# Shaping a minibinder against a ribonuclease P protein

The starting design was a helical minibinder of 66 residues, set against the ribonuclease P protein component from Cellvibrionales.

Target: MPGLNTFSKTSRLLNPASYAAVFDGCSEKASNKIGTLLSVETTLPEARIGIIVAKRQIKRASQRNRVKRLVREDFRLRSFEQSADYVFLARHSCTGLSKKQFSYELDSLWRKLVASKRSLNTSQ

Starting binder: QRFKEKVALLRAMIRFLAKNYPSVATPELDEKIFEKVKKELSKIKSVDEAYDKVMKVFEKLEKENQ

Co-folded model of the target and the binder:
């Protein structure tokens, strides 16, 4: 019988030190009109994400919370081959998009990030 | 106390954002930005707010270079 599935608090970056590690150590990043996605490899058992939505990018609190919810919902459905910490930095353009449009742009960021990792594997 | 962790985060954000503002990103200006935001650090309640304040200072300096 399936039980209640709650998003684990272990899938969220919770403290300043974890965020600092991503900003300083990120090996890969991708950007588009909705924002920037950063990653750094970790040895942790699962991937985690931090979401930053600055007030100067998105002034209304309800819109900032919507972006956070959409990113978290997307993240919980993804599978990761390698443990990493991620930070998503939202841009203003998030506010004009439907859920489907936002999901499309977010998937594009994830695809760019994966493609960047492949290009680093170009040695003979 | 969490103050040291907030300071480390602030410096990481400045190093990161400096890459996005090359016209105003110098070691001297990065230190000025750090000191300006640090004065308010005890009032900053979230990572979002910290990032917002650092961005605000970079954007202000960029406009002043226009």

Every structure and binding effect described here was computed, and none was measured.

The binder sat on its first and third helices. Its Leu9, Met13, Phe16 and Tyr51 surrounded target Phe23, part of a hydrophobic patch with Tyr19, Leu38, Ile52 and Leu89. Binder Arg15, Asp48 and Glu59 formed salt bridges with target Asp24, Lys68 and Arg56, respectively.

Each design was built from and compared with the incumbent, the best design so far. Swaps always refer to binder residues.

## 1. Phe16→Lys + Val47→Gly

Phe16 had touched target Phe23, Leu38 and Leu89, and Val47 target Tyr19 and Ile52. The design ranked far lower, with no reliable placement on the target. A charge in the hydrophobic patch and a deleted side chain probably both hurt.

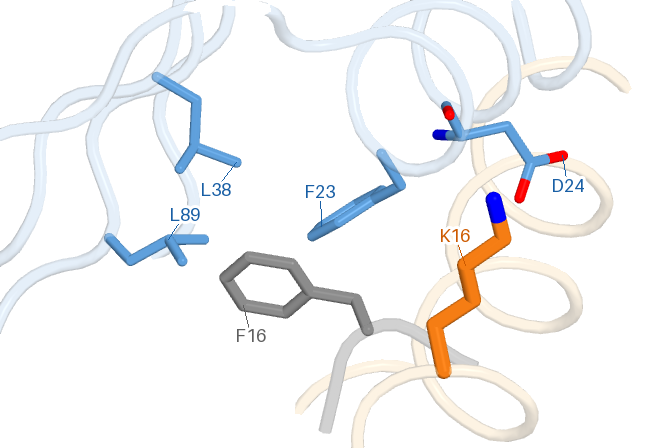
Phe16→Lys overlaid on the earlier pose near target Phe23, Leu38 and Leu89, with the old side chain gray, the new orange and target residues blue. Only one of the repeated predictions is pictured each time, with dashes for its possible hydrogen bonds; only those that persist from model to model count as bonds in the text.

## 2. Glu5→Asp + Lys6→Ala + Asp48→Pro + Asp52→Arg

Glu5 and Lys6 had lain by target Pro16, Asp48 had paired with target Lys68, and Asp52 had hydrogen-bonded to the target backbone at Lys55 and Arg56. The calculation strongly disfavored the swaps and left the pose uncertain. Proline may have distorted helix 3, while arginine faced an already positive loop.

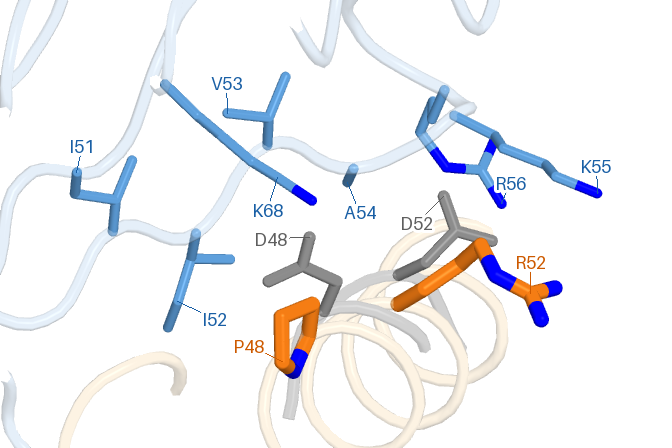
Asp52→Arg and Asp48→Pro near target Lys55, Arg56 and Lys68.

## 3. Leu9→Phe + Lys56→Asn

Leu9 had nestled among target Pro16, Tyr19, Ala20 and Phe23, and Lys56 against target Arg56. Computed binding went down sharply. Phe9 missed target Ala20, binder Glu5 left target Pro16, and Asn56 only grazed its partner. The ring perhaps fitted poorly where a branched chain had sat.

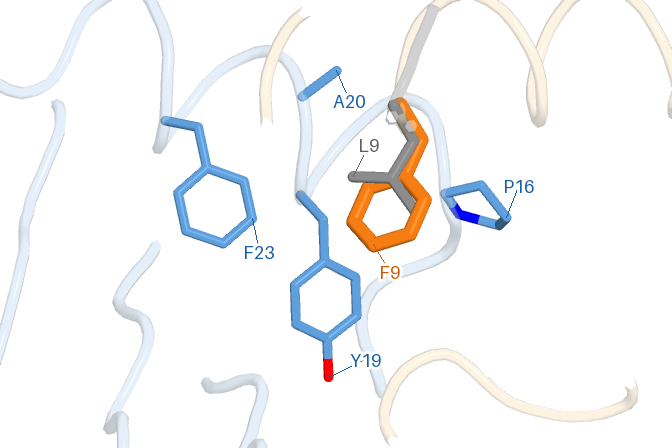
Leu9→Phe among target Pro16, Tyr19, Ala20 and Phe23.

## 4. Leu9→Gln + Asp52→Phe

Leu9 had packed beside target Tyr19 and Phe23, and Asp52 along the target loop from Ala54 to Arg56. The pair was predicted to be severely damaging, and no dependable pose emerged. Burying a polar amide at position 9 was one plausible cost.

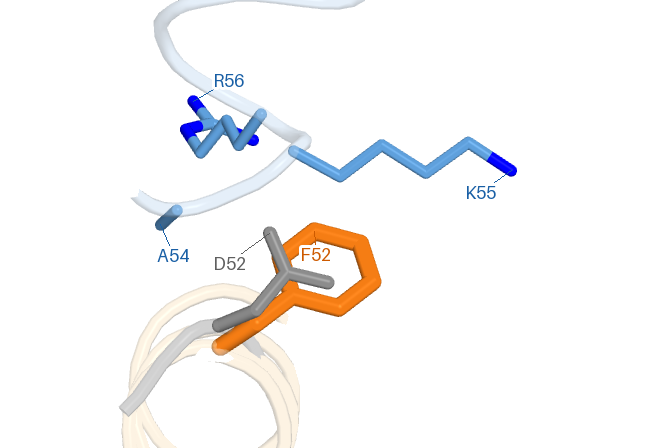
Asp52→Phe beside target Ala54, Lys55 and Arg56.

## 5. Asp52→Gly + Lys56→Glu

Both old residues had touched target Arg56, with Asp52 also bonding to the loop backbone. The swaps were predicted to be tolerated, without displacing the incumbent. Gly52 lost the hydrogen bonds, while Glu56 still lay against target Arg56. Either those bonds mattered little or the new acid compensated.

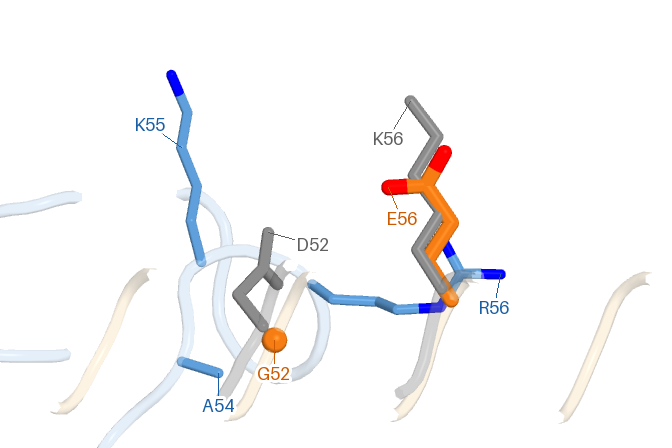
Asp52→Gly and Lys56→Glu along target Ala54, Lys55 and Arg56.

## 6. Glu5→Phe + Leu9→Val + Tyr51→Phe + Lys56→Gln

Glu5 and Leu9 had shared target Pro16, Tyr51 had covered target Phe23, Ile52 and Leu89, and Lys56 had met target Arg56. This design ranked lower. Phe51 and Gln56 kept their partners, but Phe5 found no steady one and Val9 fell short of target Tyr19 and Phe23, a likely source of the loss.

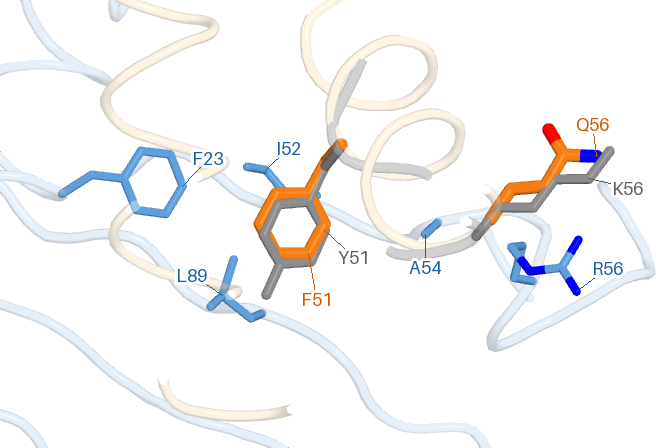
Tyr51→Phe and Lys56→Gln with target Phe23, Ile52, Arg56 and Leu89.

## 7. Asp48→Val + Glu59→Thr

These acids had formed salt bridges with target Lys68 and Arg56. Replacing them was predicted to destabilize the complex. Val48 touched only target Ile52, and Thr59 hydrogen-bonded to target Arg56. Neutral contacts apparently could not replace the charge pairs.

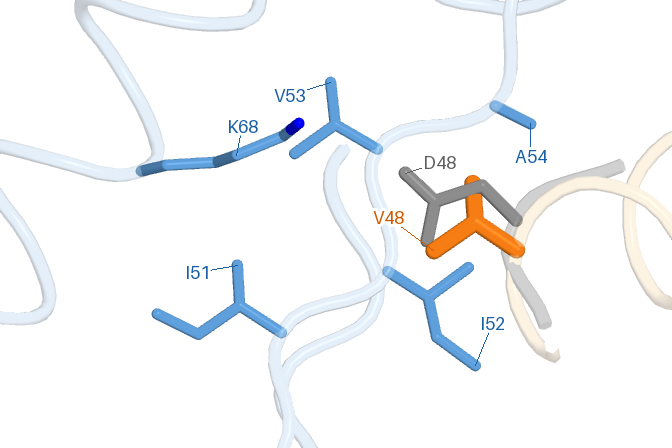
Asp48→Val near target Ile52, Val53 and Lys68.

## 8. Lys6→Met + Leu9→Val + Asp48→Phe + Tyr51→Trp

Lys6 had brushed target Pro16, Leu9 and Tyr51 had flanked target Phe23, and Asp48 had paired with target Lys68. The combination ranked much lower. Met6 packed against target Pro16 and Trp51 kept the tyrosine's partners, so the shorter reach of Val9 and the lost salt bridge seemed likelier causes.

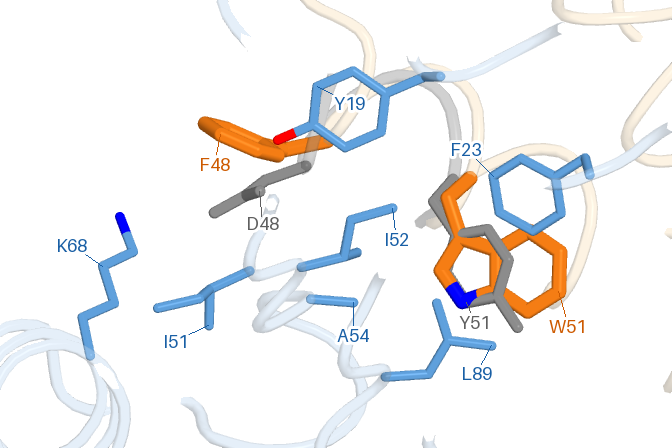
Tyr51→Trp and Asp48→Phe with target Phe23, Ile52, Lys68 and Leu89.

## 9. Ala12→Phe + Arg15→Tyr + Asp48→Val + Lys56→Asp

The old residues had contacted target Ala20, Asp24, Lys68 and Arg56, respectively. Computed binding fell steeply. Phe12 reached more of the target and Asp56 paired with target Arg56, but the salt bridges from positions 15 and 48 vanished, as did some packing elsewhere. Those losses probably outweighed the gains.

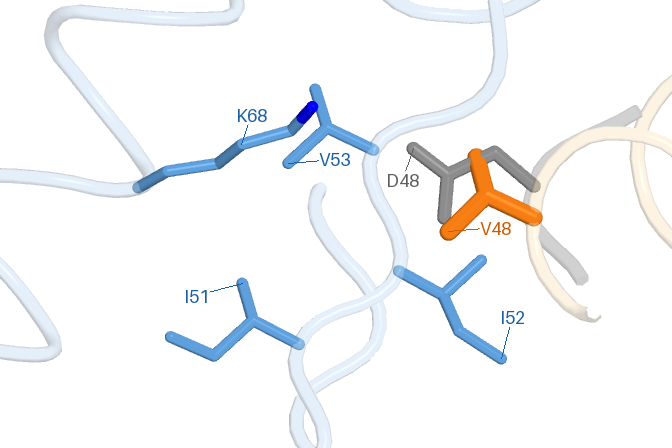
Asp48→Val beside target Ile52 and Lys68.

## 10. Glu5→Asp + Val47→Ile

Glu5 had rested on target Pro16, and Val47 on target Tyr19 and Ile52. The design ranked about level, and the incumbent stayed. Asp5 scarcely reached the proline, while Ile47 kept the same partners, suggesting room for a slightly larger hydrophobic residue.

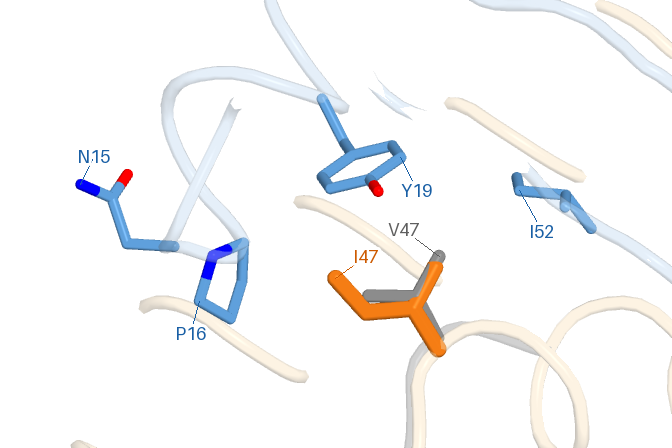
Val47→Ile near target Tyr19 and Ile52.

## 11. Glu5→Gln + Tyr51→Trp

Glu5 had touched target Pro16, and Tyr51 target Phe23, Ile52 and Leu89. The calculation favored the pair, and both swaps entered the incumbent. Those contacts persisted. Binder Asn20 gained a hydrogen bond to target Lys29 and binder Asp48 one to the backbone of target Val53, while binder Phe16 lost target Leu89 and binder Asp52 lost target Lys55. The larger ring may have covered the patch better, although neither swap was tested alone.

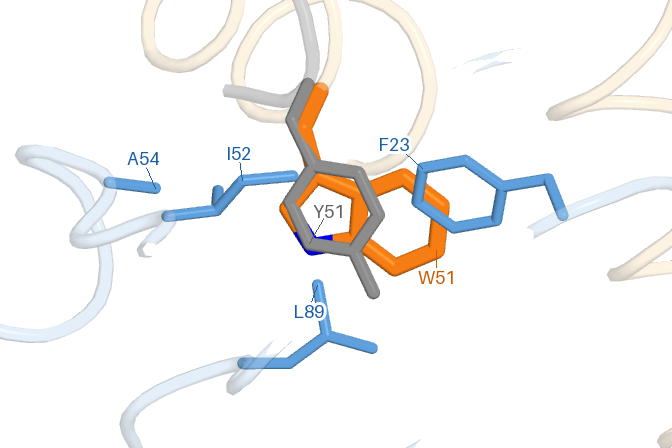
Tyr51→Trp against target Phe23, Ile52 and Leu89.

## 12. Arg15→Leu + Phe16→Leu + Lys19→Met + Asp52→Ala

Arg15, Phe16 and Asp52 had engaged target Asp24, Phe23 and Arg56, respectively, while Lys19 had skimmed target Cys26. The swaps were predicted to be highly damaging, leaving no trustworthy pose. Losing a salt bridge and the adjacent ring may have loosened helix 1 from the target.

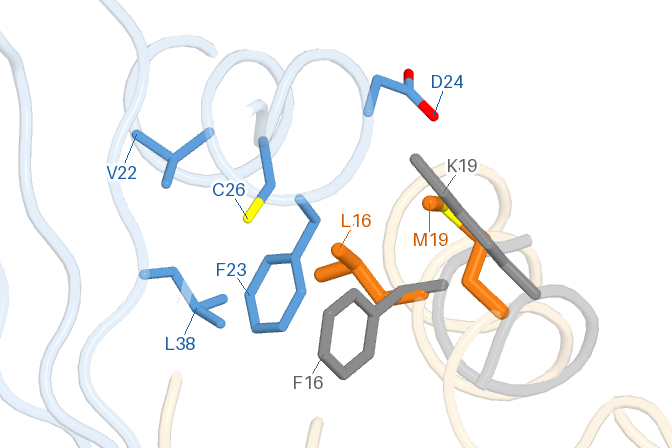
Phe16→Leu and Lys19→Met overlaid on the earlier pose near target Phe23, Cys26 and Leu38.

## 13. Ala12→Met + Val47→Ala + Asp48→Tyr + Trp51→Gln

Ala12 had faced target Ala20, and the others target Ile52, with Asp48 also bridging to target Lys68. The design ranked far lower and could not be placed reliably. Helix 3 had probably given up too much hydrophobic surface, along with a charge pair.

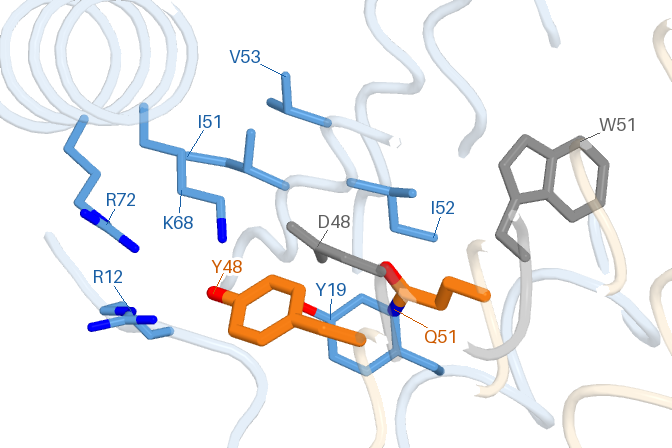
Asp48→Tyr and Trp51→Gln overlaid on the earlier pose near target Ile52 and Lys68.

## 14. Leu9→Lys + Met13→Arg + Asp52→Asn + Glu59→Gly

Leu9 and Met13 had pressed against target Phe23, and both acids had engaged target Arg56. The calculation heavily disfavored this design, giving no convincing pose. Burying positive charges while removing acids from beside a basic loop was presumably costly.

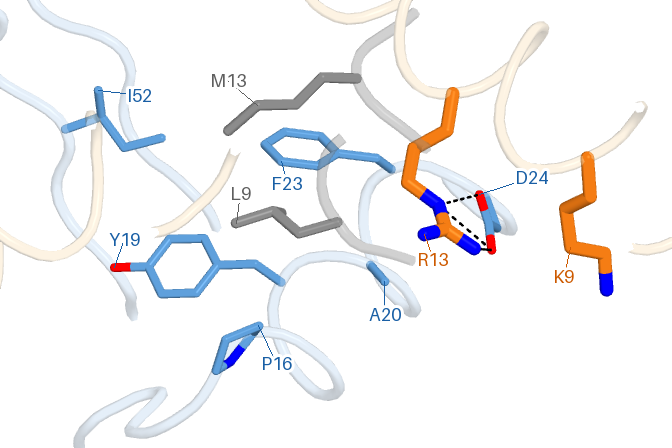
Met13→Arg and Leu9→Lys near target Tyr19, Ala20 and Phe23.

## 15. Asn20→Glu + Met55→Glu

Asn20 had hydrogen-bonded to target Lys29, and Met55 had grazed target Arg56. Computed binding went down. Glu20 made a salt bridge with that lysine and Glu55 remained peripheral, so the contacts did not explain the decline.

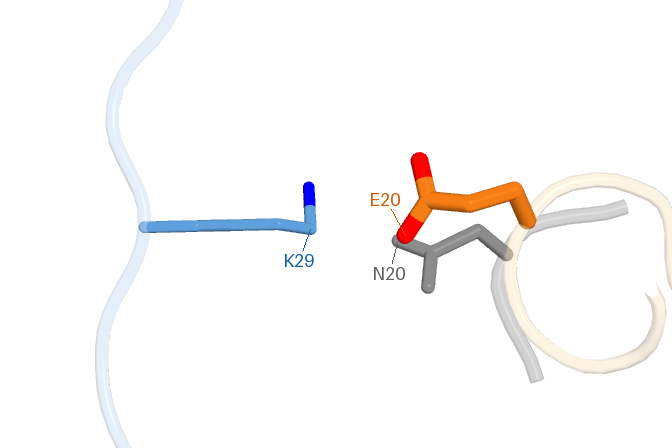
Asn20→Glu beside target Lys29.

## 16. Leu9→Ala + Lys56→Glu

Leu9 had spanned target Pro16, Tyr19, Ala20 and Phe23, while Lys56 had only brushed target Arg56. The pair was predicted to destabilize the complex greatly. Ala9 reached just the proline, and Glu56 stayed marginal. Since design 5 had tolerated Glu56, the shortened side chain at position 9 was the likely cause.

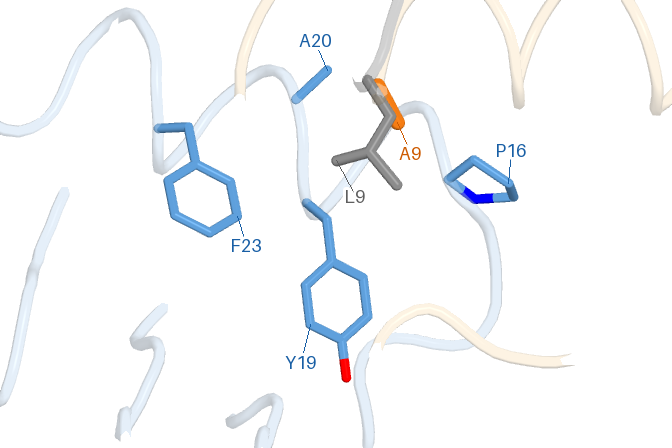
Leu9→Ala among target Pro16, Tyr19, Ala20 and Phe23.

## 17. Leu9→Val + Ala12→Leu + Phe16→Met + Asp52→Asn

Leu9 and Ala12 had shared target Ala20, Phe16 had covered target Phe23 and Leu38, and Asp52 had met target Arg56. The design ranked much lower, with its pose unresolved. The helix 1 swaps were all hydrophobic, hinting that shape mattered too.

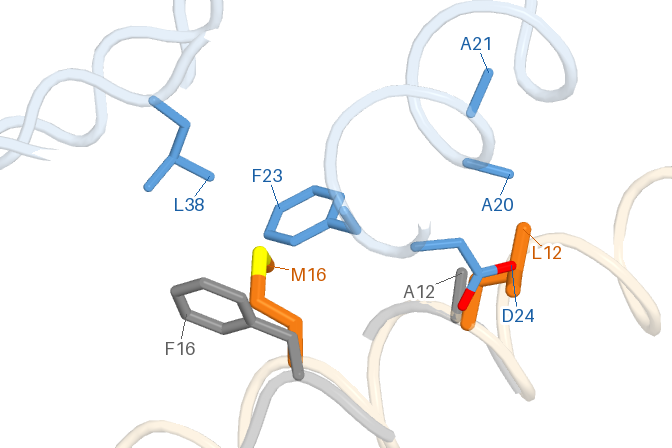
Phe16→Met and Ala12→Leu overlaid on the earlier pose near target Ala20, Phe23 and Leu38.

## 18. Met13→Tyr + Phe16→Ile + Asn20→Tyr + Met55→Asp

Met13 and Phe16 had contacted target Phe23, Asn20 target Lys29, and Met55, faintly, target Arg56. The calculation strongly disfavored the set and found no secure placement. Redistributing bulk around target Phe23 may have spoiled the fit.

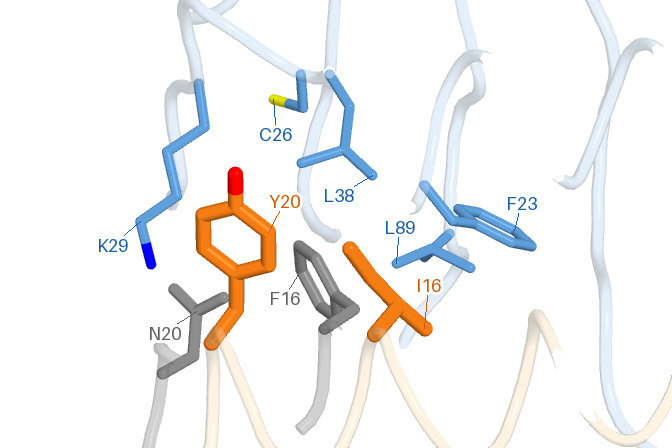
Phe16→Ile and Asn20→Tyr near target Phe23, Lys29 and Leu38.

## 19. Lys6→Met + Phe16→Trp + Lys32→Glu + Lys56→Glu

Lys6 and Lys56 had grazed target Pro16 and Arg56, Phe16 had covered target Phe23 and Leu38, and Lys32 on helix 2 had lacked a steady partner. The swaps were predicted to be advantageous, and all were kept. Met6 and Glu56 packed where the lysines had only grazed, Trp16 retained its partners, and Glu32 stayed off the interface, though binder Asp48 lost target Ile52. Fuller packing and a more negative binder may both have suited this basic target, but no swap was isolated.

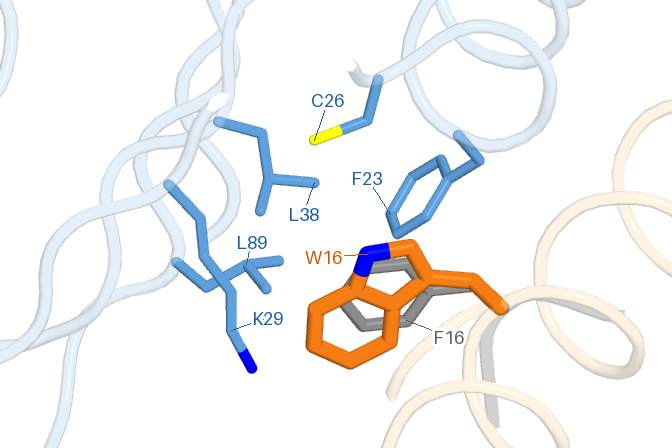
Phe16→Trp with target Phe23, Leu38 and Leu89.

## What the target wants from a binder

Design 19 was the best overall and ranked far higher than the start. It carried Glu5→Gln + Lys6→Met + Phe16→Trp + Lys32→Glu + Tyr51→Trp + Lys56→Glu.

Final binder: QRFKQMVALLRAMIRWLAKNYPSVATPELDEEIFEKVKKELSKIKSVDEAWDKVMEVFEKLEKENQ

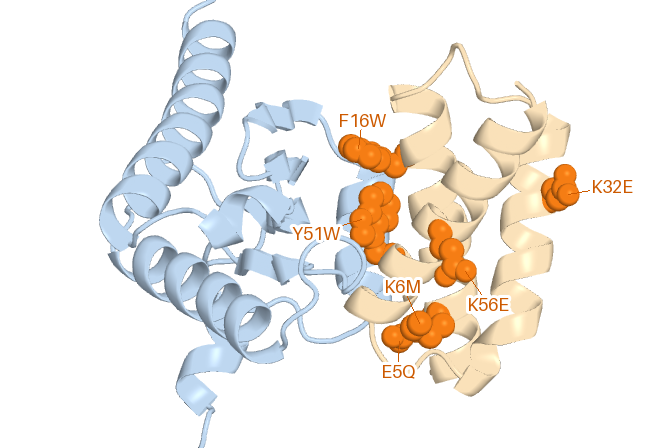
The final complex, with the target pale blue, the binder pale orange and side chains that differ from the start as orange spheres.

The predictions favored a fitted hydrophobic cluster around target Phe23: leucine at binder position 9, methionine at 13, and large aromatics at 16 and 51, both tryptophan in the best design. Valine or isoleucine suited position 47, while binder Gln5 and Met6 covered target Pro16.

Around that cluster, they favored complementary charges, with binder Arg15 against target Asp24, binder Asp48 against target Lys68, and binder acids near target Arg56. Positions 52 and 56 allowed some latitude, and an extra salt bridge did not guarantee a gain.

They argued against placing charges in the hydrophobic patch, removing the ring at position 16, giving up the original salt bridges, or replacing Leu9. Every design that changed this leucine ranked lower, although always in the company of other swaps.